Fitting a nanobody to an anti-sigma factor antagonist

How can a binder cover a patch of greasy side chains while satisfying the polar and charged groups among them? This site on the anti-sigma factor antagonist from Peptostreptococcus poses that problem, with helices that set valine, leucine, isoleucine and methionine beside serine, threonine and lysine.

The target sequence: MSFGINSAYENDQQVWNVGLSGELDLSCSEELRMELNNNIESNLSDINIDMSKLKYIDSTGVGVIVGIMKNLRSKGKDIKILNARDNVKKIFNITGLDQIIKMEG

The starting nanobody: EVQLVESGGGLVQPGRSLTLSCAASGFHVLLYRMGWYRQAPGKQRELVAAIALTNTKYADSVKGRFTISRDNAKNSIYLQMNSLRPEDTALYYCAKGTNVSTVERPESDVDYWGQGTQVTVSS

Predicted structure:
Amino acid sequence: MSFGINSAYENDQQVWNVGLSGELDLSCSEELRMELNNNIESNLSDINIDMSKLKYIDSTGVGVIVGIMKNLRSKGKDIKILNARDNVKKIFNITGLDQIIKMEG
Amino acid sequence: EVQLVESGGGLVQPGRSLTLSCAASGFHVLLYRMGWYRQAPGKQRELVAAIALTNTKYADSVKGRFTISRDNAKNSIYLQMNSLRPEDTALYYCAKGTNVSTVERPESDVDYWGQGTQVTVSS
């Protein structure tokens, strides 16, 4: 399954809901970076990233998530990761990023 | 304010070991590429080892002898130097990069340097 990203801005809660699917690696990291930066530029708000359908992430993908987090926090907003599968959640646990990025589900 | 404070240098005999430490403040070491560089008299500063998330890189001259590591709780990085040789003699610098996504960036991606700690390997 190829990488997929779907963004929707939720007006009631003033938050971006972003769903990721497939495998996030070097081949699609720029697509993700551009999408999330465009979201920030169009509506500066918190971003929820639903990883329930994400099968795989490597260090490049994690780096994009960290970069977006830094951008958001510099502007008083934040990122939250939802529903990461055990293998993806482990990557965040092993790096220690689960102590810095809020993860739920 | 960003600060990088190196320690652990000294005079040692060839074949011995040293552990260098770099205590960081003003940022989280996990969120940036961190590295050790060294500069011998009359030479250019060169990369020794780098760490970004779970990825590491070493200069060919130190592979198998040196190990870089990170302790998130102490906000510090370390360089374990085993089987030291006279050619390892140098001033060792802790360095902070501008991003976290790769260990392959050159020296020009460093935005903060420590003051350095001297390592001298001599009989």

All structures and mutation effects here come from computational prediction, and none is measured. Residues are numbered sequentially along each chain, without an antibody numbering scheme. Every mutation is in the nanobody, and each design is made from, and compared with, the best design so far.

1. Problem: In CDR3, V100 rests against target V66. What does the much larger side chain of V100W do? Solution: It is predicted to weaken binding. No reliable pose emerges, so crowding by the indole ring is only a plausible explanation.

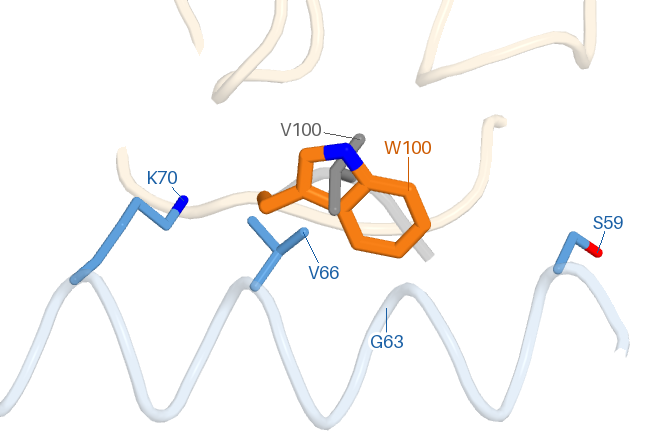
V100W with target S59, G63, V66 and K70, showing the old side chain in gray, the new one in orange and target residues in blue. These views use one predicted model apiece and draw its polar contacts as dashes; the text follows the consensus of the predictions, so the two can differ.

2. Problem: N55 in CDR2 hydrogen-bonds to target S59. How does N55D, similar in shape but negatively charged, fare? Solution: It ranks worse, and its placement is uncertain. Losing the amide's hydrogen-bond donor or adding a charge may be the cost.

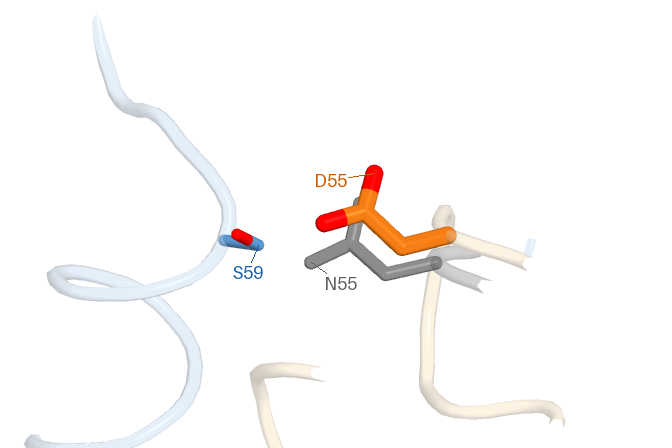
N55D beside target S59.

3. Problem: The CDR1 residue Y32 lies against target K70. What follows from Y32T? Solution: The mutation is predicted to be harmful. The new contacts are unresolved, but a short, neutral threonine may offer lysine little to replace the ring.

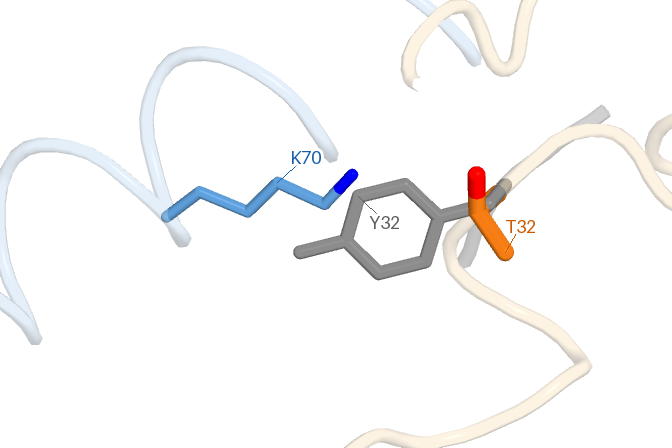
Y32T beside target K70.

4. Problem: L31 in CDR1 touches target M69 and I100 and makes a backbone hydrogen bond to target K70, which the nanobody's Y32 also contacts. What happens with L31G and Y32H together? Solution: The design ranks worse and has no dependable pose. Glycine removes a hydrophobic side chain and may loosen the loop, but this pair cannot tell us which mutation is responsible.

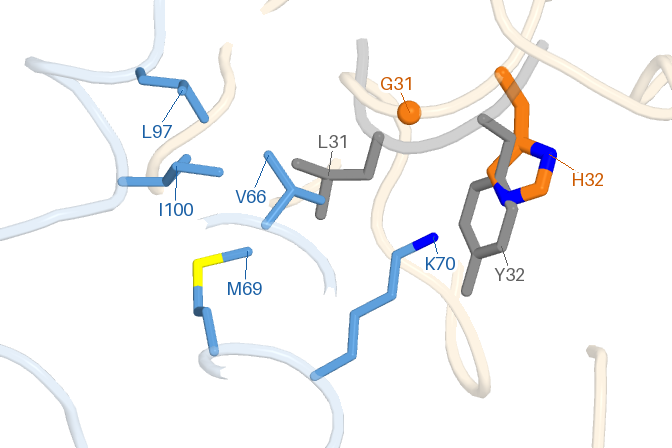
L31G and Y32H with target V66, M69, K70, L97 and I100.

5. Problem: L53 in CDR2 meets target V62. How does an aromatic replacement, L53F, compare? Solution: Predicted binding weakens. The bound arrangement is unclear, though a rigid ring may fit this spot less well than a branched leucine.

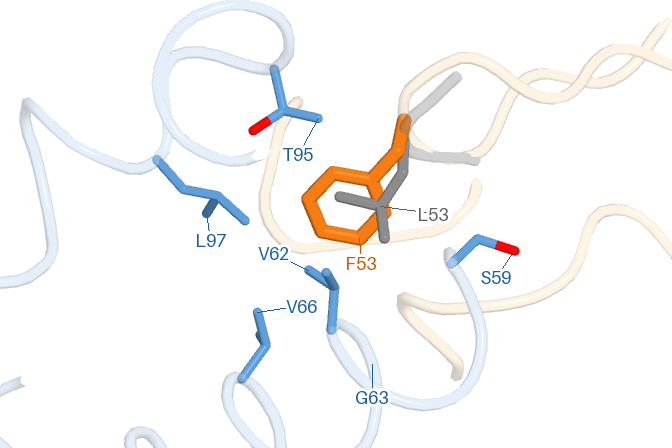
L53F, laid onto the earlier design's pose, with target S59, V62, G63, V66, T95 and L97.

6. Problem: Suppose L31W enlarges the side chain that touches target M69 and I100. What should we expect? Solution: This is predicted to be harmful, with no trustworthy geometry to inspect. Tryptophan is also hydrophobic, so size or shape probably matters here.

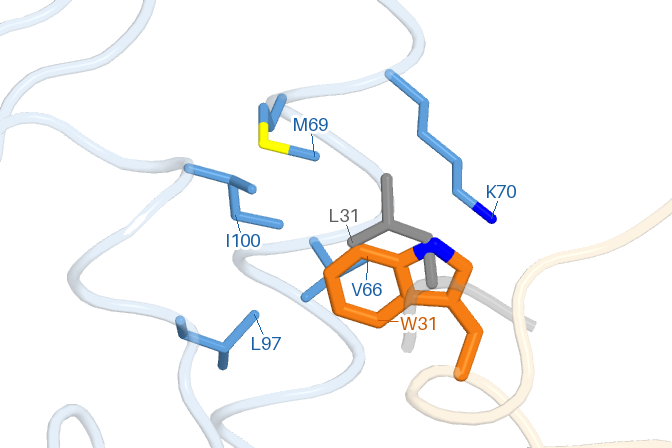
L31W with target V66, M69, K70, L97 and I100.

7. Problem: N55S puts a hydroxyl in place of the amide that bonds to target S59. Does the ranking move? Solution: The design ranks worse, without a settled pose. Since aspartate also loses ground, asparagine's combination of reach and neutrality may be what suits this position.

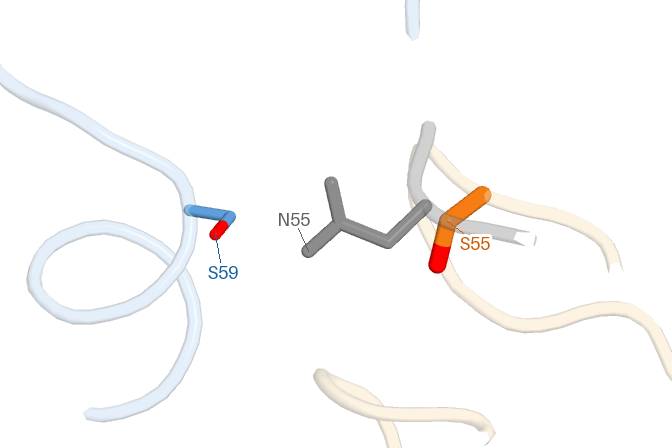
N55S beside target S59.

8. Problem: T54 in CDR2 only grazes target I94 and T95. What comes of T54L? Solution: It is predicted to strengthen binding. Leucine settles against target T95, probably because its longer, nonpolar side chain reaches surface that threonine leaves uncovered. T54L is carried forward into the best design so far.

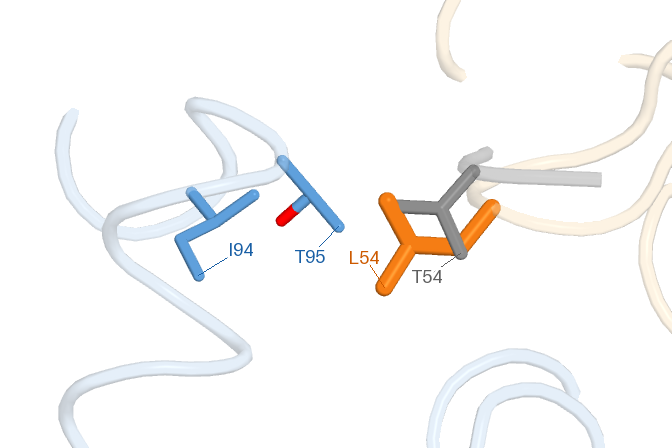
T54L with target I94 and T95.

9. Problem: In CDR1, L30 covers target T95, G96 and L97, while L31 meets target M69, I100 and K70. What if L30V and L31G shorten both? Solution: The design ranks far worse and cannot be placed reliably. Lost hydrophobic contact is a likely cause, although this comparison alone does not separate the mutations.

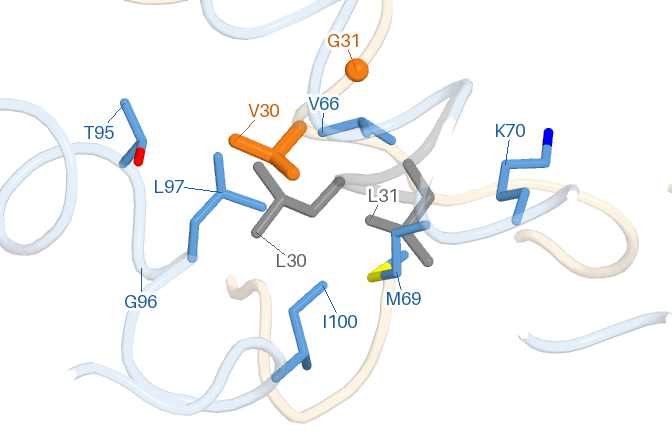
L30V and L31G with target V66, M69, K70, T95, G96, L97 and I100.

10. Problem: Y32 leans on target K70, and V100 on target V66. How do Y32D and V100N fare together? Solution: The pair is predicted to be harmless, but brings no gain and is not kept. D32 forms a salt bridge with target K70, and N100 still touches target V66. Charge pairing may substitute for the ring's contact, though the two mutations could also offset each other.

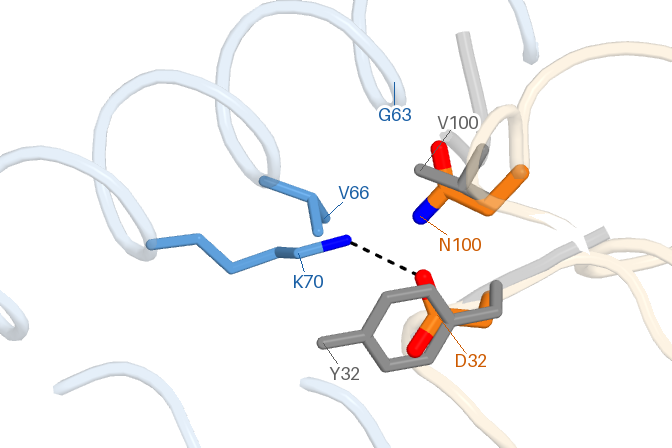
Y32D and V100N with target G63, V66 and K70.

11. Problem: L31Y brings a phenol ring to the position that contacts target M69, I100 and K70. What is the effect? Solution: It is predicted to weaken binding greatly, leaving no convincing pose. Taken with tryptophan, this suggests that the space suits leucine better than a bulky aromatic group.

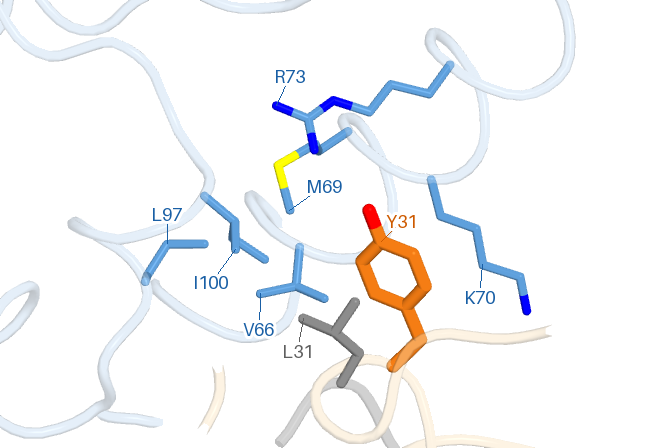
L31Y with target V66, M69, K70, R73, L97 and I100.

12. Problem: L30 spans target T95, G96 and L97. What does L30V do alone? Solution: The design ranks about the same, and leucine stays. Valine loses target G96 but retains T95 and L97, which seems sufficient. This points to L31G as the main cause of the loss in design 9.

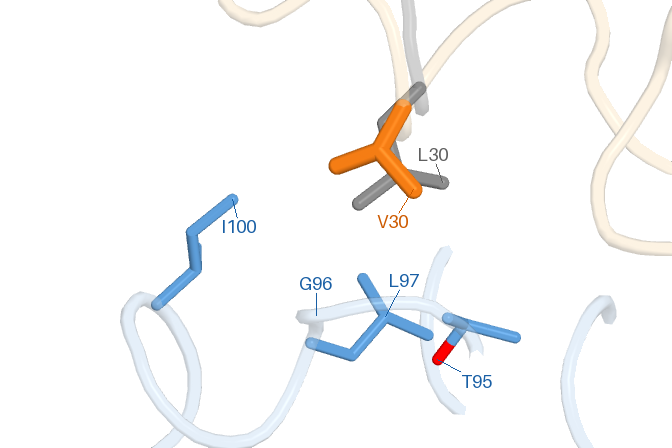
L30V with target T95, G96, L97 and I100.

13. Problem: In CDR3, T98 just brushes target K70, and R105 has no lasting contact with the target. What do T98D and R105L do together? Solution: They are predicted to be helpful, and both join the best design so far. D98 makes a salt bridge and a backbone hydrogen bond with target K70, while L105 finds no stable partner on the target. The charge pair is an appealing explanation, but neither mutation is tested alone.

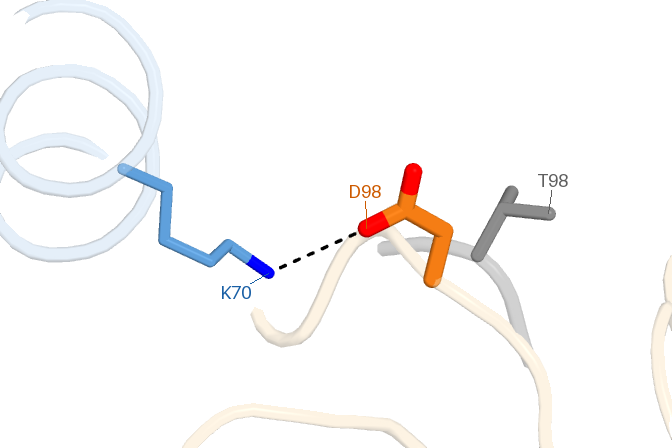
T98D beside target K70.

14. Problem: The neighboring N99 makes no consistent contact with the target. Does N99D change anything? Solution: The design ranks better, so N99D is kept. D99 makes no consistent contact either, so contacts do not explain the gain. Longer-range electrostatics or a change in loop shape might contribute.

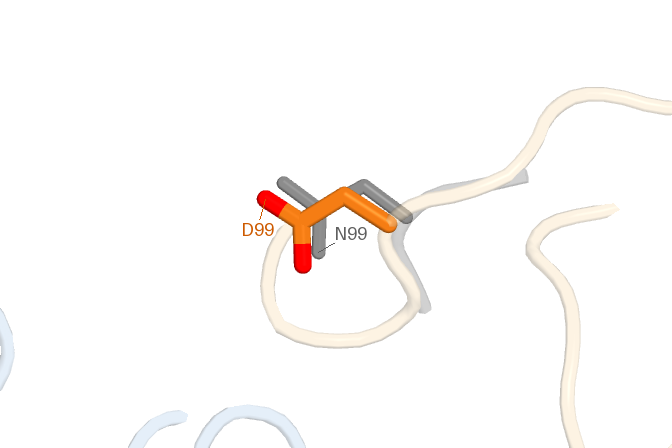
N99D, with no target residue close enough to draw.

15. Problem: With CDR3 altered, L30 still sits on target T95, G96 and L97. How does L30V fare in this setting? Solution: It is again predicted to be harmless and is not adopted. Valine now touches only target L97, suggesting some latitude in how much surface this position covers.

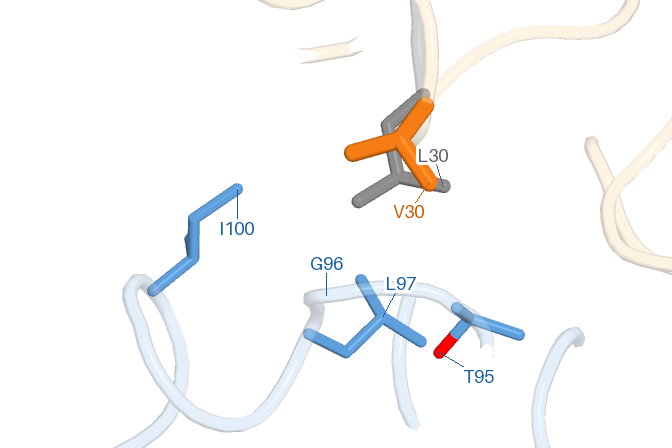
L30V with target T95, G96, L97 and I100.

16. Problem: T102 in CDR3 has no regular partner on the target. What happens when T102V exchanges its hydroxyl for a methyl group? Solution: Predicted binding is essentially unchanged, and threonine stays. Valine also lacks a regular partner, which may explain the indifference.

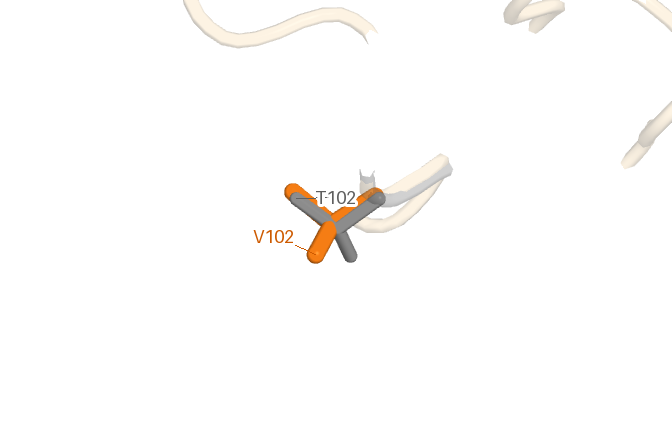
T102V, with no target residue near enough to show.

17. Problem: L31 now touches target V66, M69 and I100 and keeps its backbone bond to target K70, while V100 meets target G63 and V66. What follows from L31Q and V100Q? Solution: The pair is predicted to be very harmful, and the pose becomes uncertain. Burying polar amides against nonpolar surface may be costly. The tolerated asparagine at nanobody position 100 in design 10 casts suspicion on L31Q, without isolating it.

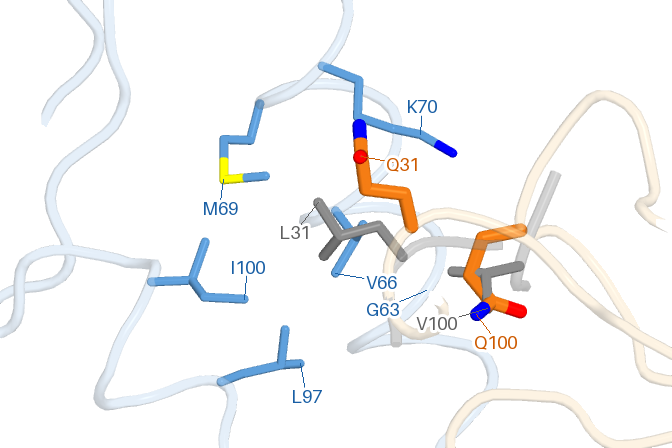
L31Q and V100Q, laid onto the earlier design's pose, with target G63, V66, M69, K70, L97 and I100.

The best overall is design 14, which carries T54L, T98D, N99D and R105L. It ranks far better than the start, and its interface is predicted with confidence.

Its sequence: EVQLVESGGGLVQPGRSLTLSCAASGFHVLLYRMGWYRQAPGKQRELVAAIALLNTKYADSVKGRFTISRDNAKNSIYLQMNSLRPEDTALYYCAKGDDVSTVELPESDVDYWGQGTQVTVSS

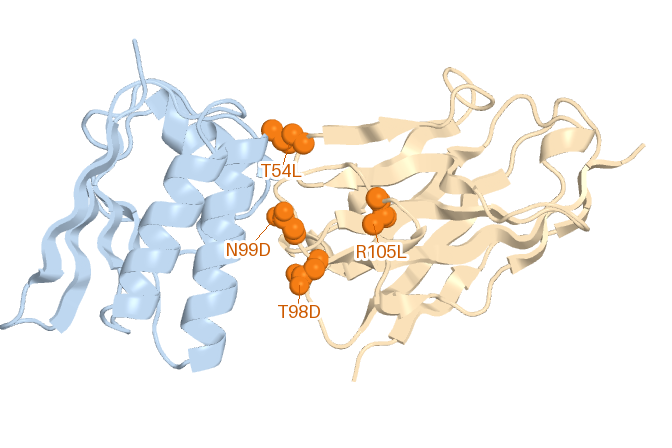
The whole final complex, with the target in pale blue, the nanobody in pale orange and side chains that differ from the start as orange spheres.

What, then, does this target want from a binder? The predictions favor medium-sized aliphatic side chains over its nonpolar surface. The nanobody's L31, against target V66, M69 and I100, appears especially demanding, since every design that replaces it ranks worse. L53 covers target S59 and V62, and L54 reaches target I91 and T95. Position 30 accepts leucine or valine beside target L97. In CDR3, V100 covers target G63 and V66, with S101 also touching target G63.

Among polar contacts, the predictions favor partners for target K70: the nanobody's L31 through a backbone bond, Y32 through packing and D98 through charge and a backbone bond. Framework N72 hydrogen-bonds to the backbone of target T95. Aspartate is favored at nanobody position 99 despite lacking a steady contact. Asparagine is preferred at 55 in the starting design, although its bond to target S59 is not among the final contacts.

The predictions argue against aromatic bulk at nanobody positions 31, 53 and 100, glycine at 31, threonine at 32, aspartate or serine at 55, and glutamines at 31 and 100 together.